User: The target is 3-phosphoglycerate kinase from Pseudomonadaceae, possibly just one domain of it: MNTNKMLCLAFAALPLSAQAFPIELEKTLNGAEVSASTQEVDFNMGAVQLVNYGQKAAECTAVFRNGPESPRTRKVTLQPGKDALLTGRFTAQVIKMRIKVTCKPV

The starting binder is a nanobody: QVQLVESGGGLVRTGGSLRLSCAASGSLSGLAVMKWYRQAPGLQREWIATIMINGGTVYASSVEGRFTGSRENEETVYLYLNNLEPEDTAVYYCEVTDYARGRTYWGQGTQVTVSS

Predicted structure:
């Protein structure tokens, strides 16, 4: 049983689950050895963490989308063993975020 | 200011196991990434594991399948070292990058020595 914002509604008999909007992650790695993981950061902001577990540098681009808002694009070049946390913040509340990560070895 | 303290190192025989821990002295944000490195004498520091913000783990190929990282809470992580070999002898370091604060912290290291 969770407790938070859901309990503030007149009809909420629910405890309190943390509300996270779903994040749809699409990956095109092109042979890059990169692991990606997503996380909601705020009601209007999501993140993708990238880790290069390979032996070659990887150039990655993450495109964040929230419906009709302009997409947010982030780029990084990751050396072996390095990670990055890339974020996309929108102006409206996010109901579902889409993130596309495209990488290539360089 | 946050300080990291590694512990759990020691002397162990080939094939043995150890659990290392890394504990932060203060609060970390929910966007803190904790990583494990090691440095053998005369070699460069080697990345071995990253514990991601969602709790997932990623390993270097040299240790995958033998080492397991886990996060107990926002300030404490473990590294389980199994099937240790003499070449695993090194000082093991914890690093934390707190992306919300833009800060990176390192621990002092803990010595792991694997005897034949």
């Amino acid at each position: 049983m969770n407790t938070n914002k859901m309990l503030c509604l007149a009809f909420a008999a629910l405890p309190l689950s943390a509300q996270a909007f779903p994040i749809e992650l699409e990956k095109t790695l092109n042979g890059a050895e990169v692991s990606a993981s997503t996380q909601e950061v705020d009601f209007n902001m999501g993140a993708v963490q990238l880790v290069n577990y390979g032996q070659k540098a990887a150039e990655c681009t993450a495109v964040f989308r929230n419906g009709p808002e302009s997409p947010r694009t982030r780029k990084v070049t990751l050396q072996p063993g390095k990670d990055a946390l890339l974020t996309g913040r929108f102006t409206a509340q996010v109901i579902k975020m889409r993130i596309k990560v495209t990488c290539k070895p360089v | 200011q946050v300080q990291l303290v590694e512990s759990g190192g020691g002397l162990v025989r080939t094939g043995g196991s150890l659990r290392l821990s890394c504990a932060a002295s203060g609060s970390l944000s929910g966007l803190a990434v904790m990583k494990w490195y090691r440095q053998a004498p005369g070699l460069q520091r080697e990345w071995i594991a990253t514990i991601m913000i969602n709790g997932g783990t990623v390993y270097a190929s040299s240790v995958e399948g033998r080492f397991t990282g886990s996060r107990e809470n926002e300030e404490t992580v473990y590294l389980y070292l199994n099937n240790l070999e003499p070449e695993d002898t090194a000082v093991y370091y914890c690093e934390v990058t707190d992306y919300a604060r833009g800060r990176t912290y390192w621990g002092q290291g803990t010595q792991v020595t694997v005897s034949s």

Where does it sit?

Model: Mostly on target strands, covering S35 to V41, Q49, V51, N52 and G81 to L85, with loop residues Y53 and Q55 also at the site. Numbering is sequential along each chain, not by an antibody scheme. All structures are computed, and every effect reflects a model's assessment of the interface rather than a measurement.

User: In CDR3, Y99 hydrogen-bonds to the side chain and backbone of target D83 and rests against A84 and L85. What does Y99F do?

Model: It ranks far worse than the start. F99 keeps only L85. Without the hydroxyl, the ring probably cannot reach across the D83–A84 patch.

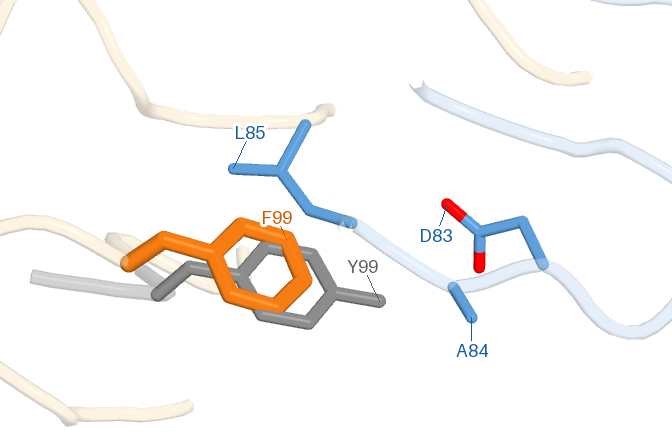
Y99F beside target D83, A84 and L85, with the old side chain gray, the new one orange and target residues blue. Here and below, any dashes link polar atoms that lie close in one sampled model; a bond that most other predictions lack is treated as absent in the text.

User: In CDR2, M52 lies over target S35, S37, Q49 and V51, while I53 meets Q39 and bonds through its backbone to Q49. What about M52T+I53Q?

Model: The modelled interface deteriorates sharply, leaving no reliable placement for the binder. Both replacements make hydrophobic positions polar, but this mutant cannot separate their effects.

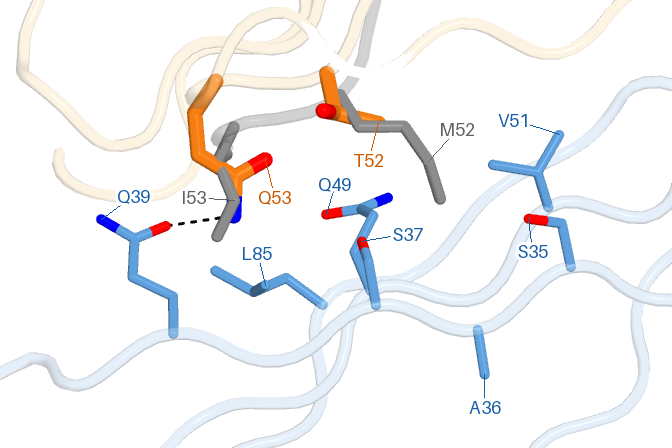
M52T+I53Q near target S37, Q39, Q49 and V51.

User: N54, also in CDR2, hydrogen-bonds to target S37. How does N54D fare?

Model: It ranks better and becomes the running best. D54 keeps the bond and adds packing against S37, and binder I53 now packs against Q49. A carboxylate may be the better acceptor for the serine hydroxyl.

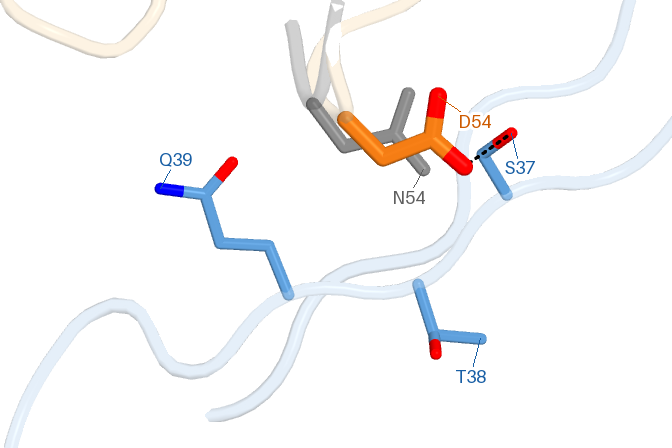
N54D beside target S37, T38 and Q39.

User: V33 in CDR1 touches target Q49, and I53 contacts Q39, Q49 and L85. What happens with V33I+I53P?

Model: This mutant ranks far lower, and the model cannot dock it with confidence. Proline lacks a backbone NH and constrains the loop, which could disrupt the bond to Q49. The larger I33 might also crowd that spot.

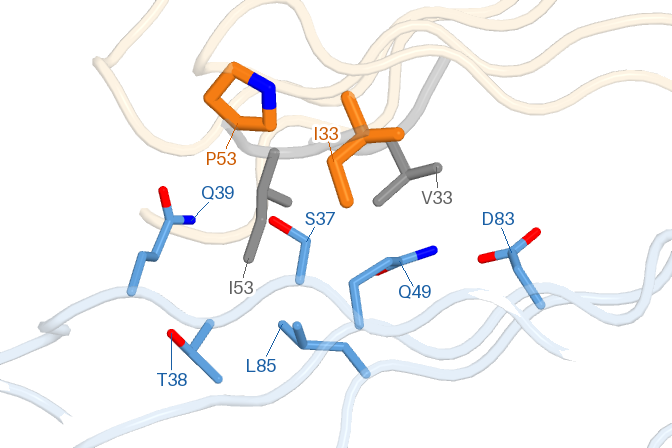
V33I+I53P around target Q39, Q49 and L85.

User: And T50W+I53S? T50 in CDR2 sits against target V51, and I53 has those same contacts.

Model: It is expected to be a much weaker binder, with no dependable pose. Tryptophan may be too bulky against V51, or serine too small to replace isoleucine's packing.

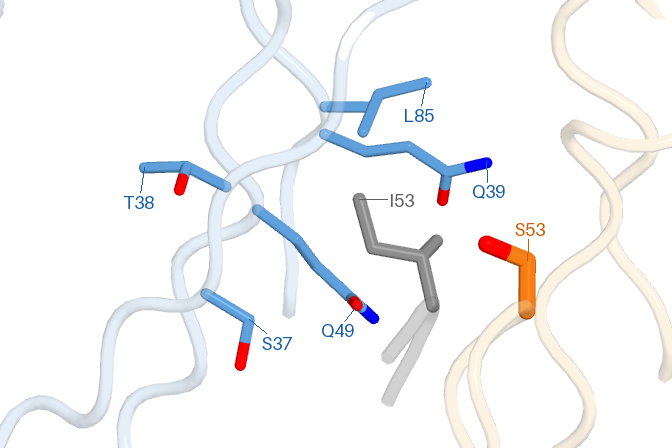
I53S overlaid on the earlier design's pose, near target Q39, Q49 and L85.

User: Neither G56 nor T57 in CDR2 touches the target consistently. What comes of G56K+T57V?

Model: The pair is predicted to improve binding, and both replacements join the running best. K56 hydrogen-bonds to target S35 and the A36 backbone, while V57 still has no lasting contact. Lysine's reach could explain the gain, though an indirect effect of valine remains possible.

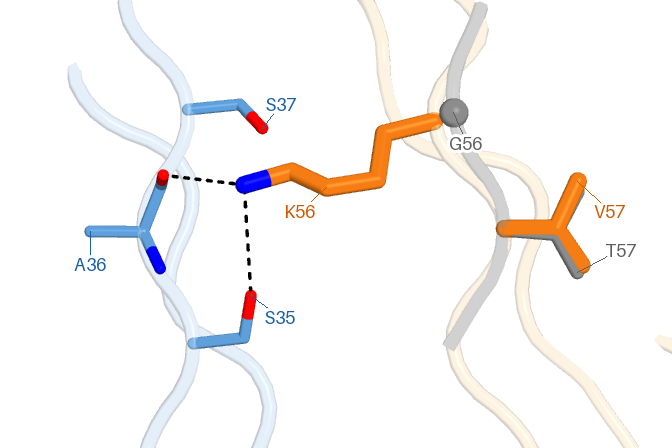
G56K+T57V beside target S35, A36 and S37.

User: M52 now covers target A36, S37, Q49 and V51, and D54 engages S37. What about M52L+D54N?

Model: The ranking is about the same, so the running best stays. L52 touches only Q49, and N54 keeps just the hydrogen bond. Binder K56 loses its bond to A36, while Y99 gains one to the D83 backbone, perhaps compensating.

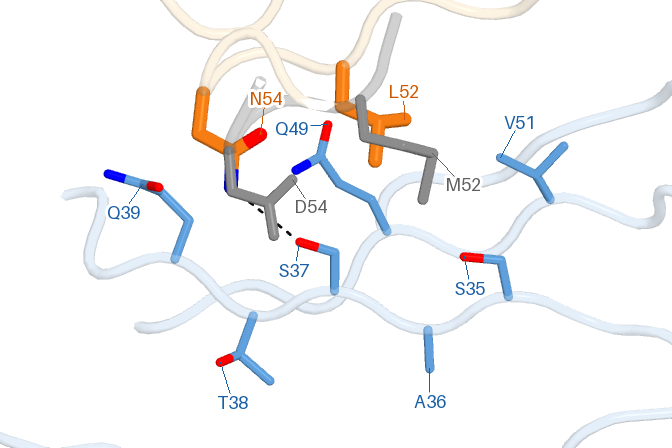
M52L+D54N near target A36, S37, Q49 and V51.

User: How does I53L+D54E do, given that I53 contacts target Q39 and Q49, and D54 holds S37?

Model: It ranks level and is not kept. L53 retains Q39 and the backbone bond but shifts its packing from Q49 to L85, and E54 engages S37 as aspartate does. The same K56 and Y99 bonds are lost and gained. Preserving a hydrophobic residue and an acid seems sufficient here.

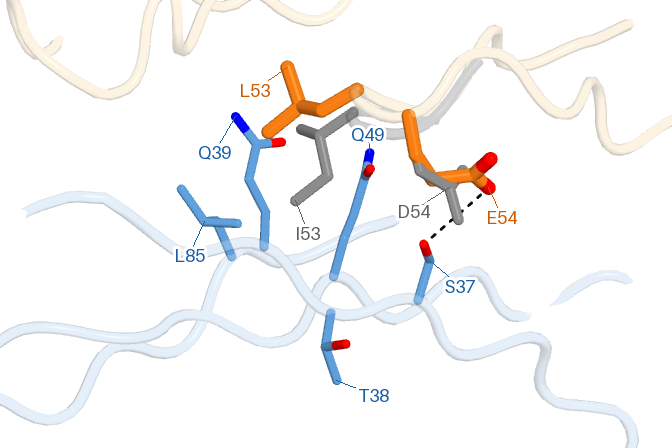
I53L+D54E near target S37, Q39, Q49 and L85.

User: What about D54N alone, where aspartate both bonds to and packs against target S37?

Model: It ranks worse. N54 keeps the bond without the packing, and binder K56 lets go of A36. This supports a preference for the acid, although the same replacement shows no net cost alongside M52L.

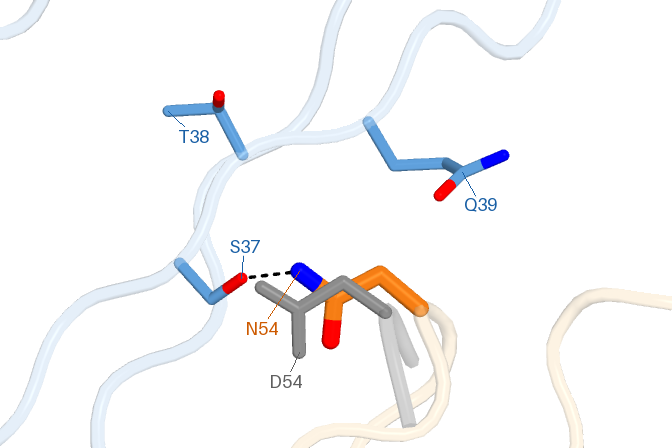
D54N beside target S37, T38 and Q39.

User: L31 in CDR1 touches target V41 and L85, and T50 touches V51. What does L31I+T50V do?

Model: It is predicted to impair binding. I31 reaches only V41. V50 still meets V51, but the binder's framework residue W47 no longer does, while I53 picks up T38. The altered shapes may fit the strands less well, with neither replacement singled out.

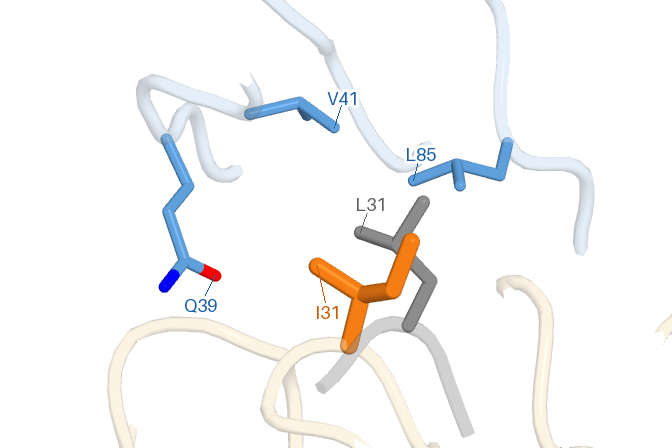
L31I near target Q39, V41 and L85.

User: Consider M52L+K56I. M52 spans target A36, S37, Q49 and V51, and K56 bonds to S35 and A36.

Model: The mutant ranks much lower, and its placement becomes uncertain. Since L52 is tolerated in another pairing, suspicion falls on I56, whose branched, nonpolar side chain may suit this polar patch poorly. The combination could also be responsible.

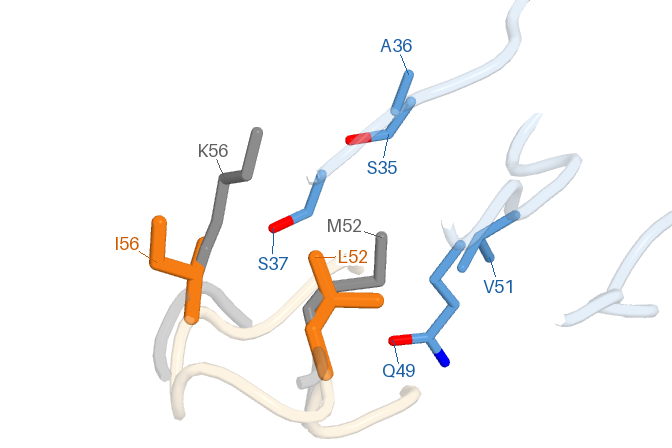
M52L+K56I near target S35, A36, S37 and Q49.

User: In CDR1, G30 only grazes target Q39, and V33 now just brushes Q49 and D83. What happens with G30R+V33S?

Model: The modelled interface improves, making this the running best. R30 forms a salt bridge with target E40 and hydrogen-bonds to the E40 and V41 backbone, while S33 bonds to Q49. Binder L31 also gains Q39, and M52 gains S35. Both replacements plausibly help by turning marginal contacts into polar ones.

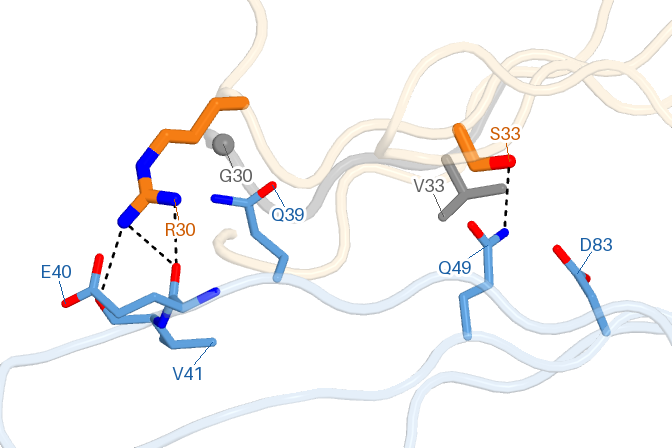
G30R+V33S near target E40, V41 and Q49.

User: Y99 bonds to target D83 and lies against A84 and L85. How does Y99W compare?

Model: There is little change, and tyrosine stays. W99 makes no hydrogen bond but packs against all three residues. Its larger ring apparently covers the patch that phenylalanine misses, so the bond itself looks replaceable.

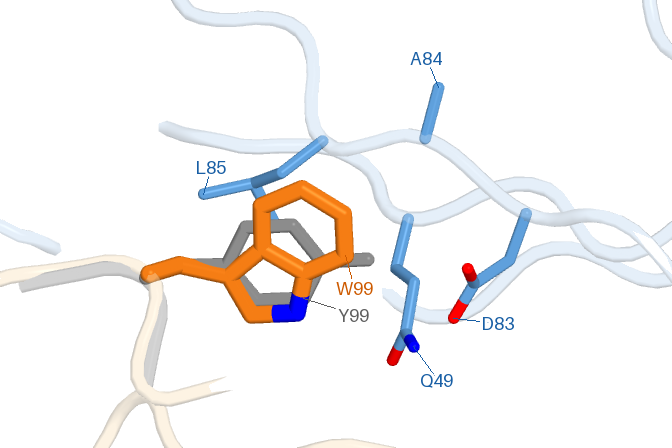
Y99W beside target D83, A84 and L85.

User: And I53L+Y99Q, with I53 on target Q39 and Q49, and Y99 on D83 to L85?

Model: This ranks far worse. L53 keeps its backbone bond, but both new side chains pack only against L85. Binder L31, M52 and D54 lose contacts, despite gains including an S33 bond to D83. Because L53 is tolerated alongside E54, losing the ring is the likelier cause.

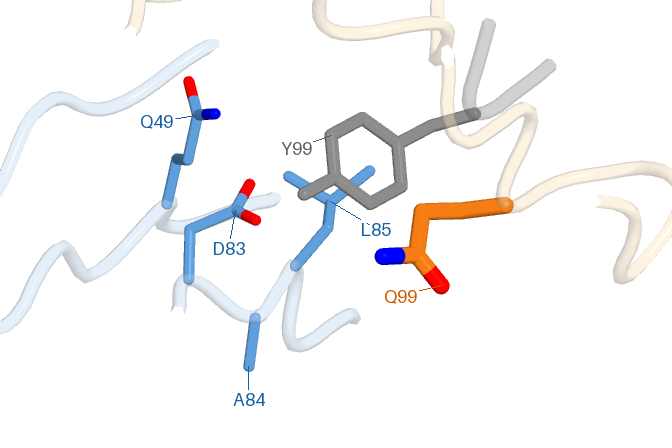
Y99Q beside target D83, A84 and L85.

User: M52 stretches across target S35, A36, S37, Q49 and V51. What does M52T do by itself?

Model: The ranking hardly moves, and methionine is retained. T52 touches Q49 and hydrogen-bonds to S37, which may offset the lost packing. That points toward I53Q in the earlier pairing, though the surrounding design differs.

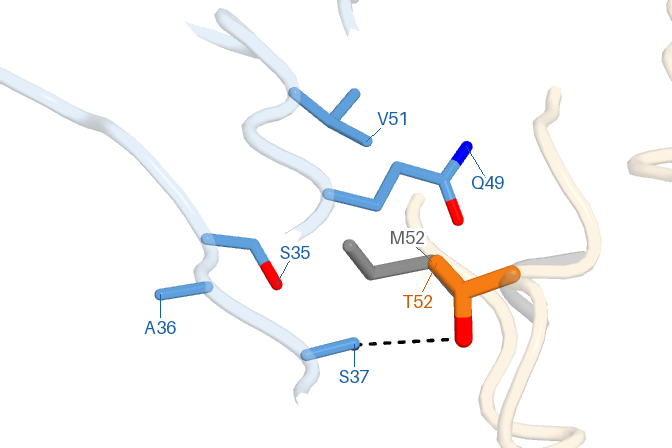
M52T near target S37, Q49 and V51.

User: S33 bonds to target Q49, and I53 contacts Q39 and Q49. What about S33H+I53R?

Model: A much weaker binder is expected. H33 keeps the bond and packs against Q49 and L85, but R53 only skims Q39 and Q49, without the backbone bond. Binder D54 loses its S37 packing, although R30 and Y99 gain backbone bonds. Arginine may unseat CDR2, but histidine could contribute.

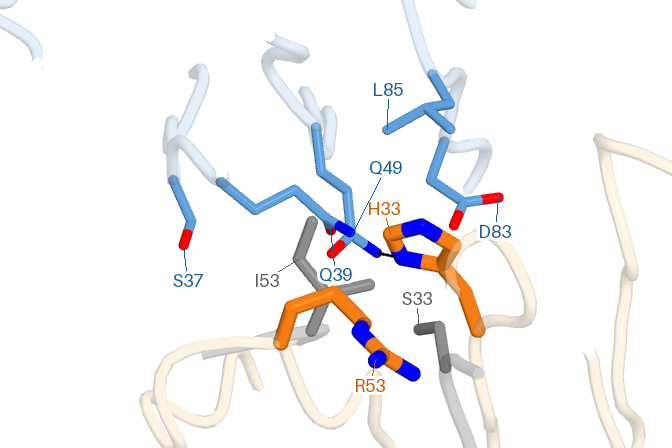
S33H+I53R around target Q39, Q49 and L85.

User: K56 bonds to the backbone of target A36, and Y99 covers D83 to L85. How does K56Y+Y99N fare?

Model: The modelled interface deteriorates greatly. Y56 hardly reaches S35 and S37, N99 keeps only L85, and binder M52 loses S35. The shrunken contact at 99 echoes phenylalanine and glutamine, though Y56 may share the cost.

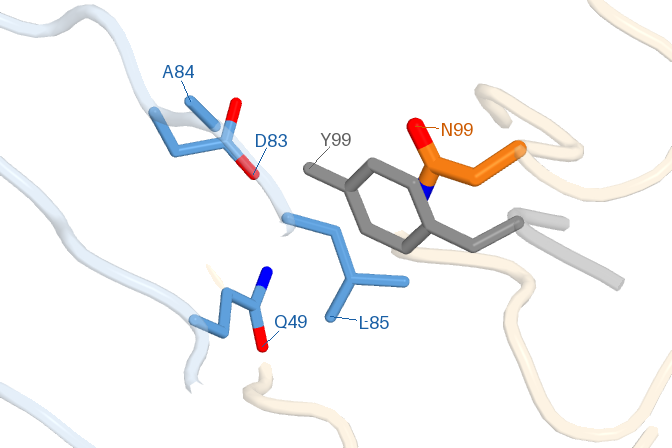
Y99N beside target D83, A84 and L85.

User: What about D54N+K56G, where D54 holds target S37 and K56 holds A36?

Model: It ranks about equal and is not adopted. N54 only brushes S37 and Q39, and G56 has no consistent partner. Binder L31 and M52 each lose a contact, while I53 gains L85. The contacts do not explain the tie, but D54 and K56 appear dispensable together once R30 and S33 are present.

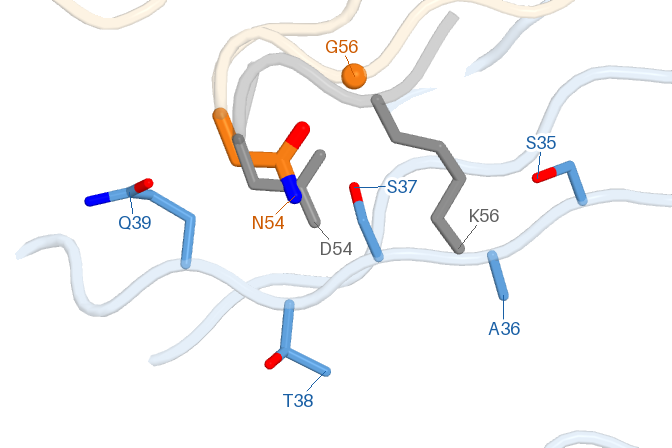
D54N+K56G near target S35, A36, S37 and Q39.

User: Which design is best overall?

Model: The one carrying G30R+V33S+N54D+G56K+T57V, which ranks far above the start and has a confidently predicted interface: QVQLVESGGGLVRTGGSLRLSCAASGSLSRLASMKWYRQAPGLQREWIATIMIDGKVVYASSVEGRFTGSRENEETVYLYLNNLEPEDTAVYYCEVTDYARGRTYWGQGTQVTVSS

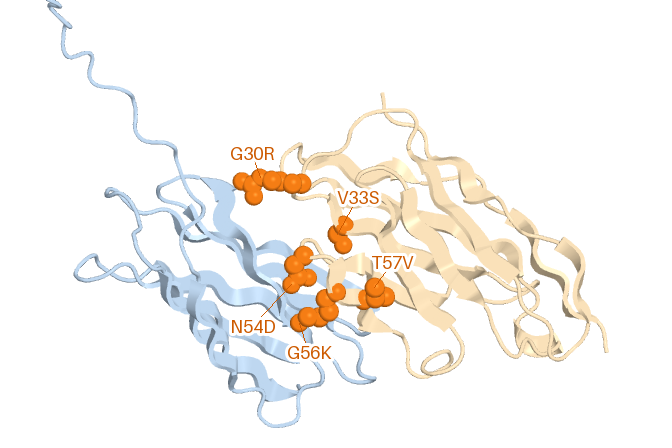
The whole final complex, with the target pale blue, the binder pale orange and side chains that differ from the start as orange spheres.

User: What does this target want from a binder?

Model: The predictions favor a large aromatic at binder position 99, tyrosine or tryptophan, covering target D83 to L85. At 53 they favor isoleucine or leucine, with the backbone bonded to target Q49. As a pair, arginine at 30 and serine at 33 suit target E40 and Q49.

An acid at 54 facing target S37 and lysine at 56 facing A36, introduced with V57, are favored in some settings, while 52 can take methionine, leucine or threonine. Binder K35 forms a salt bridge with target D83, and W47 and V58 cover target V51 and Y53, but no mutant tests them.

The predictions argue against phenylalanine at 99. From paired replacements only, they also discourage amide side chains at 99, proline or polar residues at 53, isoleucine or tyrosine at 56, and the tested departures from L31 and T50.